Designing a nanobody against an NTF2 family protein from Christiangramia

The most distinctive residue of this site is a tryptophan on one of the target's strands, lying between a hydrophobic patch supplied by helices and a polar stretch of glutamate and histidine. The target is a nuclear transport factor 2 family protein from Christiangramia, possibly a single domain of it, and the binder is a 124-residue nanobody. All structures and outcomes here come from computation, and none has been measured.

Target sequence: MKKILTSSILIFTFFNISFAQTSSDEDLLKALVQKSFDDIFSNMDVESIPEYFTEDFILLEHGEVWDLTNLKSMLNSDNRNGIKRINDFEFIQIKVNGDTAWLAYHNKASFKKGDEIVGEMKWLESATAIRTKDGWRMDMLHSTRKPQNE

Starting nanobody: QVQLVESGGGLVQAGGSLKVSCAASGRNINLRPMAWFRQAPGKEREFVSGIDRDGRTYYADSVKGRFTISRDNTKNTVSLQMDSLKPEDTAVYYCAASLWWWDVDGYDFLMNYWGQGTQVTVSS

In silico complex, binder last:
Amino acid sequence: MKKILTSSILIFTFFNISFAQTSSDEDLLKALVQKSFDDIFSNMDVESIPEYFTEDFILLEHGEVWDLTNLKSMLNSDNRNGIKRINDFEFIQIKVNGDTAWLAYHNKASFKKGDEIVGEMKWLESATAIRTKDGWRMDMLHSTRKPQNE
Amino acid sequence: QVQLVESGGGLVQAGGSLKVSCAASGRNINLRPMAWFRQAPGKEREFVSGIDRDGRTYYADSVKGRFTISRDNTKNTVSLQMDSLKPEDTAVYYCAASLWWWDVDGYDFLMNYWGQGTQVTVSS
Repeated sequence: MKKILTSSILIFTFFNISFAQTSSDEDLLKALVQKSFDDIFSNMDVESIPEYFTEDFILLEHGEVWDLTNLKSMLNSDNRNGIKRINDFEFIQIKVNGDTAWLAYHNKASFKKGDEIVGEMKWLESATAIRTKDGWRMDMLHSTRKPQNE
Repeated sequence: QVQLVESGGGLVQAGGSLKVSCAASGRNINLRPMAWFRQAPGKEREFVSGIDRDGRTYYADSVKGRFTISRDNTKNTVSLQMDSLKPEDTAVYYCAASLWWWDVDGYDFLMNYWGQGTQVTVSS
């Protein structure tokens, strides 16, 4: 009887840990989006990609599929001549299901020359992520460009 | 990988017309936003006109009604018909394209590829 009670307590404790992990996961997923865009799309830091994306990551946009080879090629060709991109996100929904998640959010980029905002772009985006040994990684991003002037 | 070559620049009298063309080579470039920019001596480069993936056209206020952008997908060519030319239209005209940005935003820092430019001179 004592051994059976110990096993039951352990099972119950494990489920409680899972619920706490889920709450923390939303904050980690928001940070994944923010930091990946800041490092990859703002700073064009190709070397940071493995911290944020899976090896099989794909980007879907304007009827095209981009893999990491295509993305790295584009990032290496983009200089922006000292124009800084600032990313702001408004999250619509984040849903965590065990070791998988999906996110939906508004994405706004502000482009700055010194302290002056010289441009703005907006997207409606969704992403999927998987939990790895080293944290969450995005494995798919789908981006839809929002009109500049309605 | 993409190359853009402008042609058709030259000298024209005020009130005259000129057509500049941009031949594009590379992977499916005619499905991307393409734009014309211009730079006059001592001035910053400015947006003139663009055409997006769907064929929508965009114009700077200073040229609207006088300039017409068009695209020939069979020849991978974008052209700018410039009518009612003014001395202030004098500039080097550059063709530009983006691989990443699918809309025309008018921002030169979003363009991935640039031509060498063609001189347009409008004498008074």

Numbering runs sequentially along each chain and follows no antibody scheme. The target's tryptophan is Trp66. In the starting model the binder's Trp100, in CDR3, lies against it and against Phe41, Leu59, Leu71 and Met74. Further along that loop, Asp103 and Asp105 pair with the target's Arg145, while Phe109 rests on the target's Ile83, Phe111 and Val118. From CDR1, Arg32 forms a salt bridge with the target's Glu64. Each variant is built on, and compared with, the best design so far, which I call the parent sequence. Substitutions are always in the binder.

The first variant is W101Y+V104E, both in CDR3. Trp101 lies against the target's Met121 and Trp123, and Val104 has no lasting contact. Predicted binding is essentially unchanged, so the parent stays. Tyr101 moves over to the target's His62 and Arg145, and Glu104 leans on Gln148 and hydrogen bonds to its backbone, while the binder's Trp102 loses the target's Glu61. Gains and losses may simply cancel.

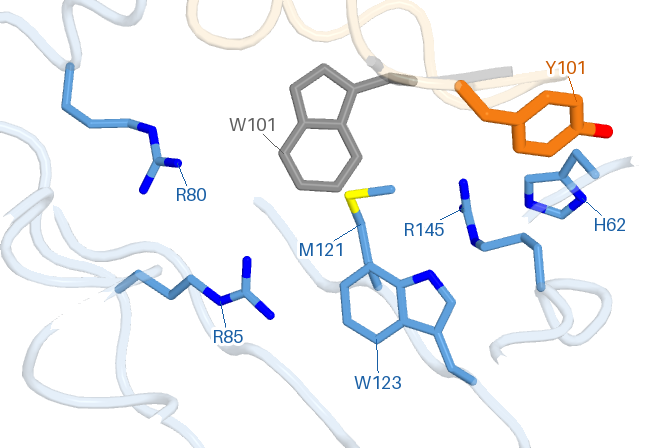
W101Y near the target's His62, Met121, Trp123 and Arg145, with the old side chain in gray, the new one in orange and target residues in blue. In every panel, a dashed line is a polar contact in that particular model; the text goes by what most predictions agree on, which may be fewer bonds.

D54S+W101Y pairs the same tyrosine with a change at Asp54, a CDR2 residue that makes no steady contact. It ranks about level with the parent and is not kept. Ser54 is equally detached, and this time Tyr101 stays on Met121 and Trp123, as the tryptophan does. The binder's Trp100 gains the target's Asp78, and its Arg53 loses a hydrogen bond to the backbone of the target's His62. The smaller ring seems an adequate stand-in, though its placement varies.

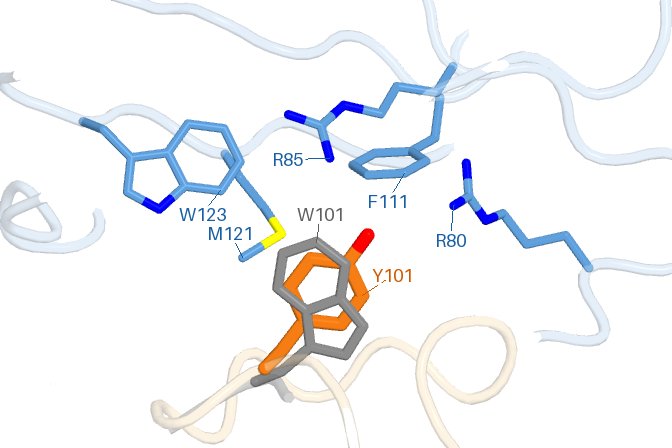
W101Y with the target's Phe111, Met121 and Trp123 nearby.

R53I+Y107V replaces two residues that hydrogen bond to the target's backbone: Arg53 in CDR2 to His62, and Tyr107 in CDR3 to Glu120. The tyrosine also covers the target's Gly119. The pair is expected to hurt. The model cannot place this variant with confidence, so there are no new contacts to read. Neither aliphatic side chain can form a hydrogen bond, which is a plausible cause, but the blame cannot be divided between them.

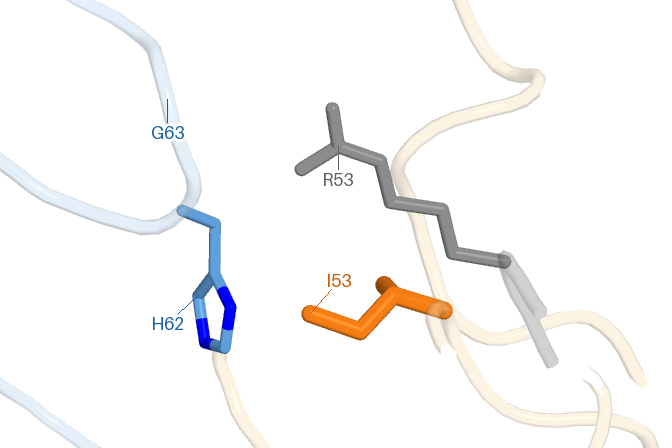
R53I beside the target's His62 and Gly63.

V104E now appears alone, at a position where the valine has no regular partner. The ranking hardly moves, and the valine stays. Glu104 finds no partner either, so its earlier bond to the target's Gln148 does not recur, and the binder's Trp102 again leaves Glu61. The added charge appears to buy nothing.

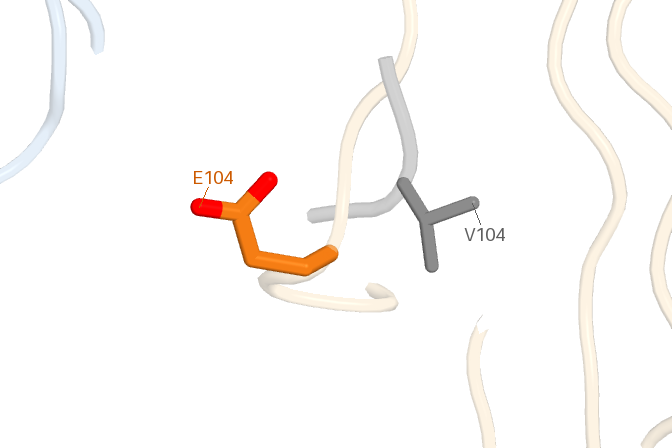
V104E, with no target residue near enough to be drawn.

P33T changes a CDR1 proline that has no steady contact with the target. The modelled interface improves, and this becomes the parent sequence. Thr33 makes no contact either. Elsewhere, the binder's Asn112 gains a hydrogen bond to the target's Asp78, while Arg53 lets go of the His62 backbone and Trp102 of Glu61. The effect is presumably indirect: replacing proline frees the backbone and restores an amide hydrogen, which may let the loops settle differently.

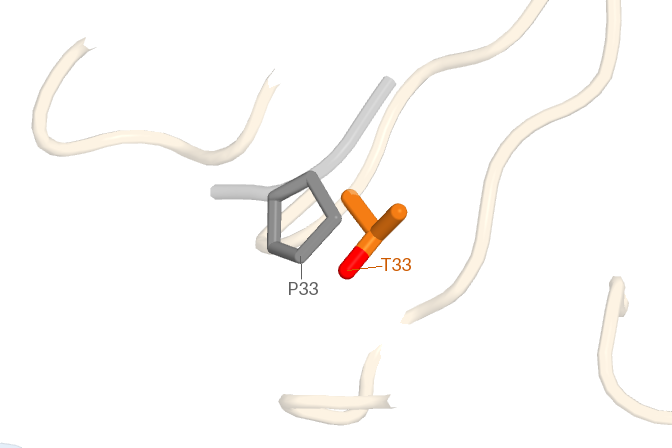
P33T, which has no target residue within drawing range.

R53P removes an arginine that, in the new parent, forms a salt bridge with the target's Glu64. Predicted binding is sharply reduced. Pro53 reaches nothing, and the binder's Trp100 loses a hydrogen bond to the target's Asp78. Losing the charge pair probably matters, and proline may also distort CDR2. Both variants that remove this arginine fare badly, although the earlier one carries a second substitution.

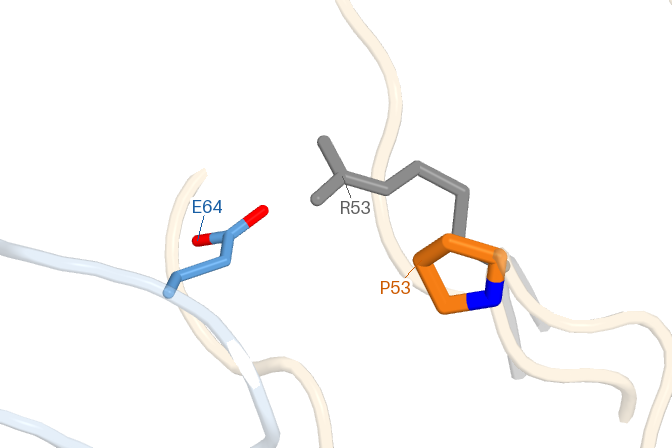
R53P next to the target's Glu64.

Y107D replaces the tyrosine that covers the target's Gly119 and here hydrogen bonds to Gln148 and the Glu120 backbone. This variant ranks worse. Asp107 holds none of those contacts, and new ones from the binder's Leu99 to the target's Ser77, and from its Met111 backbone to Asn81, do not compensate. Glycine leaves a flat patch of strand exposed, which a ring can probably cover better than a short aspartate or the valine tried earlier.

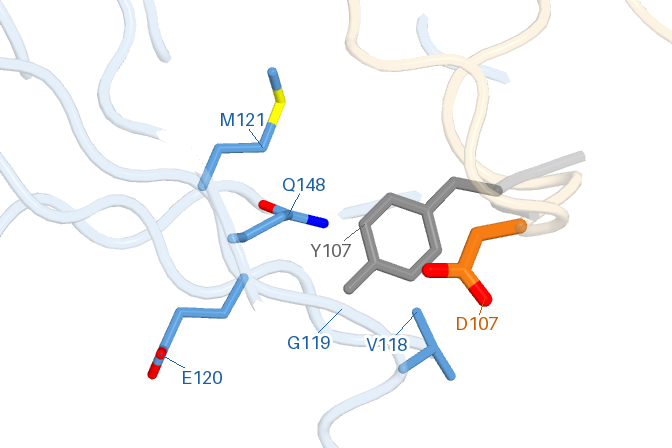
Y107D by the target's Val118, Gly119, Glu120, Met121 and Gln148.

L110Y enlarges a CDR3 leucine that rests against the target's Phe111. The modelled interface deteriorates. Tyr110 contacts the target's Met121 in place of Phe111, and the binder's Asp103 settles against Arg145. I infer that leucine fits the space beside Phe111 and that the longer, rigid tyrosine has to point elsewhere.

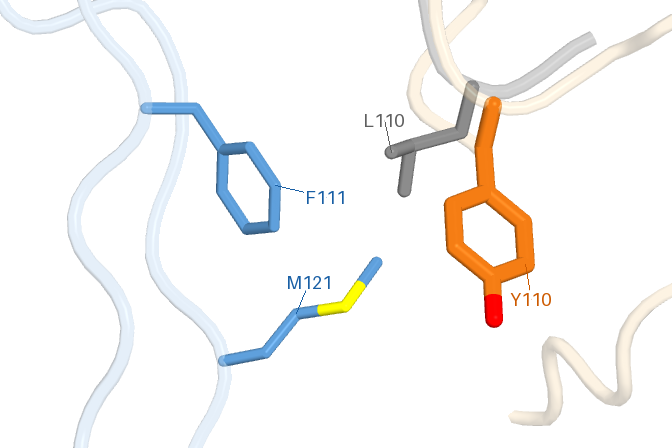
L110Y with the target's Phe111 and Met121.

W101Y+D105G acts on two CDR3 residues whose contacts have shifted since the start. Trp101 now lies against the target's His62 and Glu64 and hydrogen bonds to the latter, while Asp105 only grazes Gln148. Predicted binding is improved, and both substitutions join P33T in the parent sequence. Tyr101 keeps the tryptophan's contacts and adds the target's Trp66, while Gly105 touches nothing. The binder's Trp100 also gains Leu71, and its Asp103 lies against Arg145. Tyrosine may suit this partly polar surface, and glycine may ease the turn of the loop. Neither can take the credit alone, especially as both earlier variants with W101Y come out even.

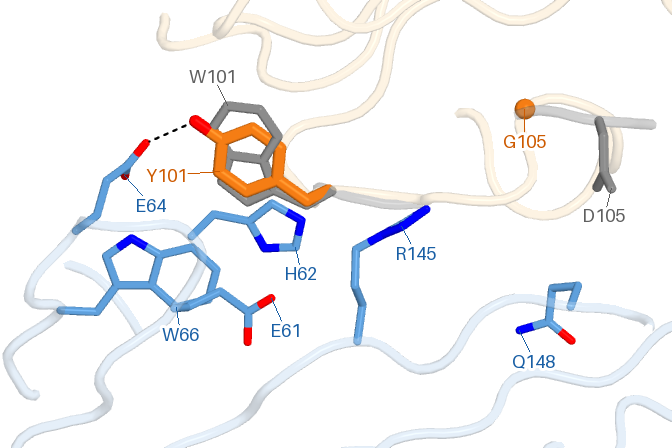
W101Y+D105G among the target's Glu61, His62, Glu64, Trp66, Arg145 and Gln148.

D54S is next made by itself, in a parent where Asp54 just brushes the target's His62. It is expected to hurt. Ser54 has no steady contact, but so faint a loss hardly explains the result. The aspartate may help shape CDR2 or suit the local charge in this pose. If so, its role depends on context, since the same substitution comes out even alongside W101Y in the starting sequence.

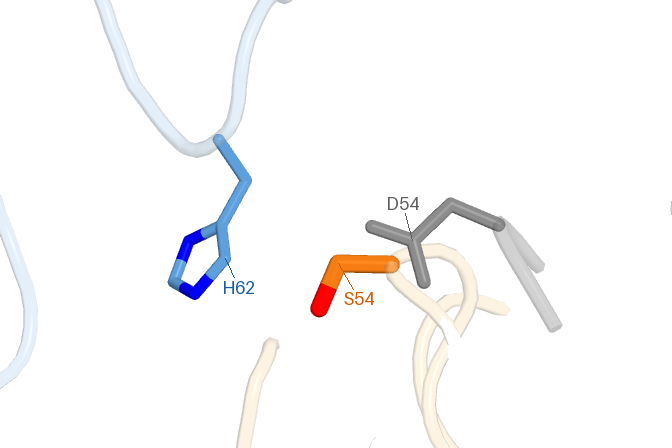
D54S near the target's His62.

N28T+D54S combines that serine with a change at Asn28, a CDR1 residue with no persistent contact. The pair ranks worse than the parent. Neither new side chain engages the target, although the binder's Arg53 regains a salt bridge to Glu64 that the current parent lacks. D54S could account for the decline, so little can be said about Thr28.

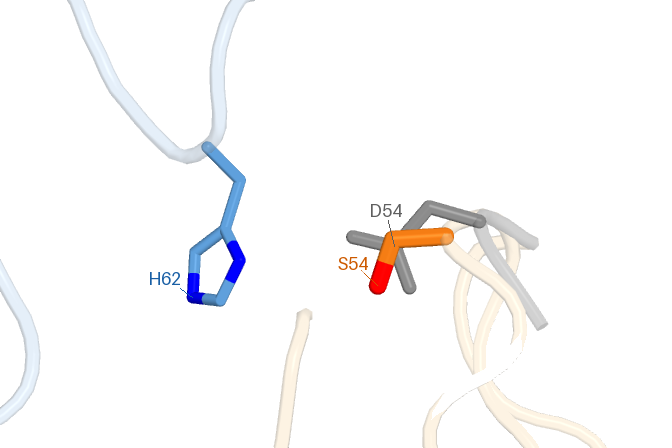
The D54S substitution of this pair, shown with the target's His62.

Y101I+N112D alters two CDR3 residues with polar contacts. Tyr101 lies against the target's His62, Glu64 and Trp66 and hydrogen bonds to Glu64, and Asn112 hydrogen bonds to Asp78. Predicted binding falls steeply. Ile101 retains only His62, and Asp112 puts a negative charge close to the target's Asp78. Lost ring contacts and charge repulsion are both credible causes, and this variant does not separate them.

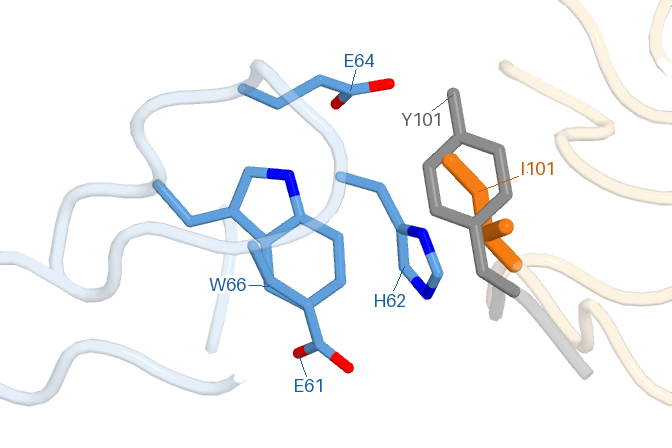
Y101I facing the target's Glu61, His62, Glu64 and Trp66.

In D103G+L110P, the outgoing Asp103 hydrogen bonds to the target's His62 and forms a close salt bridge with Arg145, while Leu110 leans on Phe111. The variant ranks far worse. No reliable binding geometry emerges, so any explanation rests on general chemistry. Glycine deletes the charge, proline constrains the backbone, and together they may disrupt the shape of CDR3.

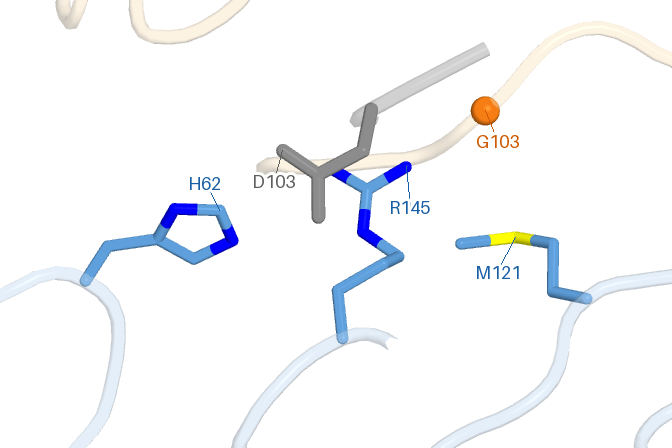
D103G with the target's His62, Met121 and Arg145.

R56Y+W100T changes Arg56 in CDR2, which sits near the like-charged Arg145 of the target, and Trp100, which contacts Phe41, Trp66, Leu71, Met74 and Leu75 and hydrogen bonds to Asp78. The modelled interface deteriorates severely, and the binder shifts its pose. Tyr56 lies against Arg145, and the binder's Asp52 and Asp54 form salt bridges with that arginine, but Thr100 keeps only Met74. The binder's Arg32 also loses Met74, Tyr101 loses Trp66, and Asn112 loses Asp78. The likeliest reading is that threonine cannot fill the hydrophobic patch and the new charge pairs do not make up for it. R56Y alone remains untested.

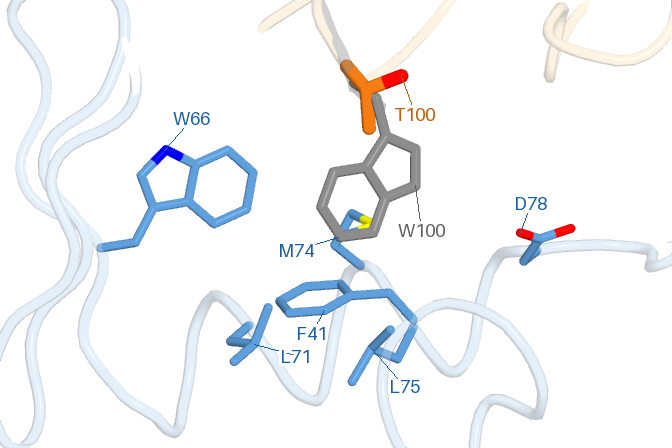
W100T amid the target's Phe41, Trp66, Leu71, Met74, Leu75 and Asp78.

D54S+W102Y again removes the aspartate that skims the target's His62, along with a CDR3 tryptophan resting on Met121. Predicted binding is reduced. Ser54 makes no contact, while Tyr102 still reaches Met121. Since D54S alone lowers the ranking of this parent, the result is no clear evidence against tyrosine at 102.

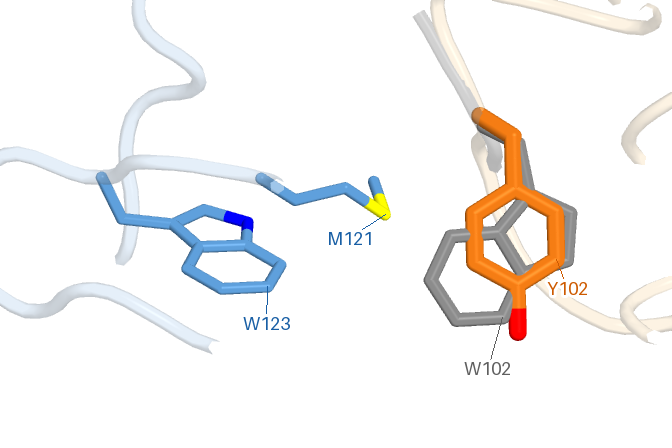
W102Y beside the target's Met121 and Trp123.

S98G trims a serine near the start of CDR3 that has no stable contact with the target. This substitution is expected to hurt. Gly98 is also out of contact, but the binder's Tyr101 loses the target's Trp66. Extra flexibility at the base of the loop may loosen the aromatic residues that follow.

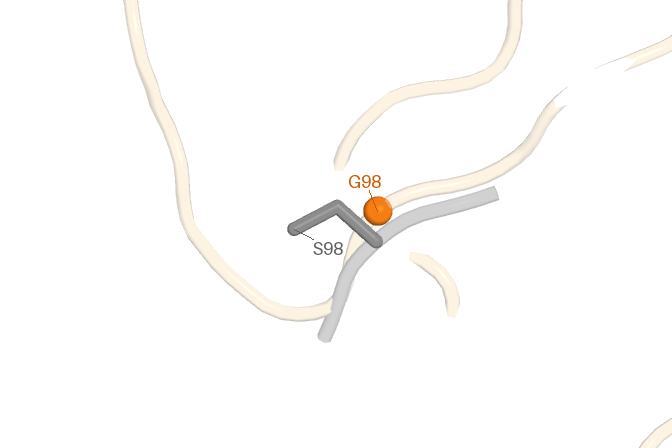
S98G, with no target residue close enough to show.

The best design overall is P33T+W101Y+D105G. It ranks far better than the starting nanobody, although its predicted interface is only moderately confident.

Final sequence: QVQLVESGGGLVQAGGSLKVSCAASGRNINLRTMAWFRQAPGKEREFVSGIDRDGRTYYADSVKGRFTISRDNTKNTVSLQMDSLKPEDTAVYYCAASLWYWDVGGYDFLMNYWGQGTQVTVSS

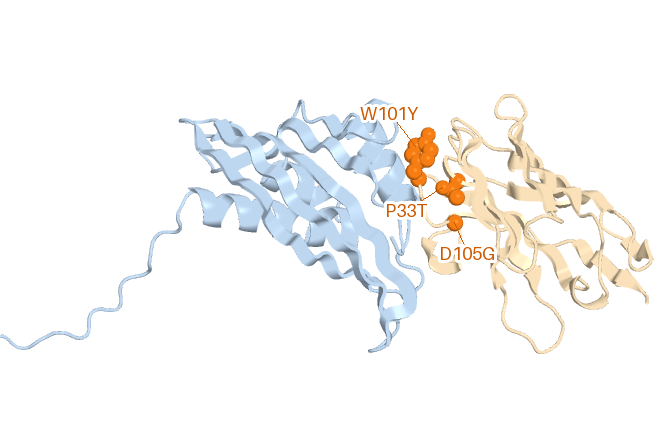
The whole final complex, with the target in pale blue, the binder in pale orange and side chains that differ from the start as orange spheres.

For this target, the predictions favor an aromatic-rich CDR3. They keep a large tryptophan at binder position 100 for the patch around the target's Phe41, Trp66, Leu71, Met74 and Leu75, and a hydrogen-bonding ring at 101 for His62, Glu64 and Trp66. They also favor tyrosine at 107 over the target's Gly119 and leucine at 110 against Phe111. The binder's Trp102 on Met121 and Phe109 on Ile83, Phe111 and Val118 complete the modelled hydrophobic surface, though neither is tested in isolation.

Around that core, the preferred model matches the target's charges, with the binder's Arg32 at Glu64, Asp103 at Arg145 and a neutral Asn112 at Asp78. The predictions also favor keeping Arg53, Asp54 and Ser98 and having threonine at 33, despite little or no direct contact in the final model. Glycine at 105 is supported only together with Tyr101. They argue against proline at 53 and a bulky ring at 110 and, with less certainty where substitutions come in pairs, against small side chains at 100, 101, 103 or 107 and a negative charge facing the target's Asp78.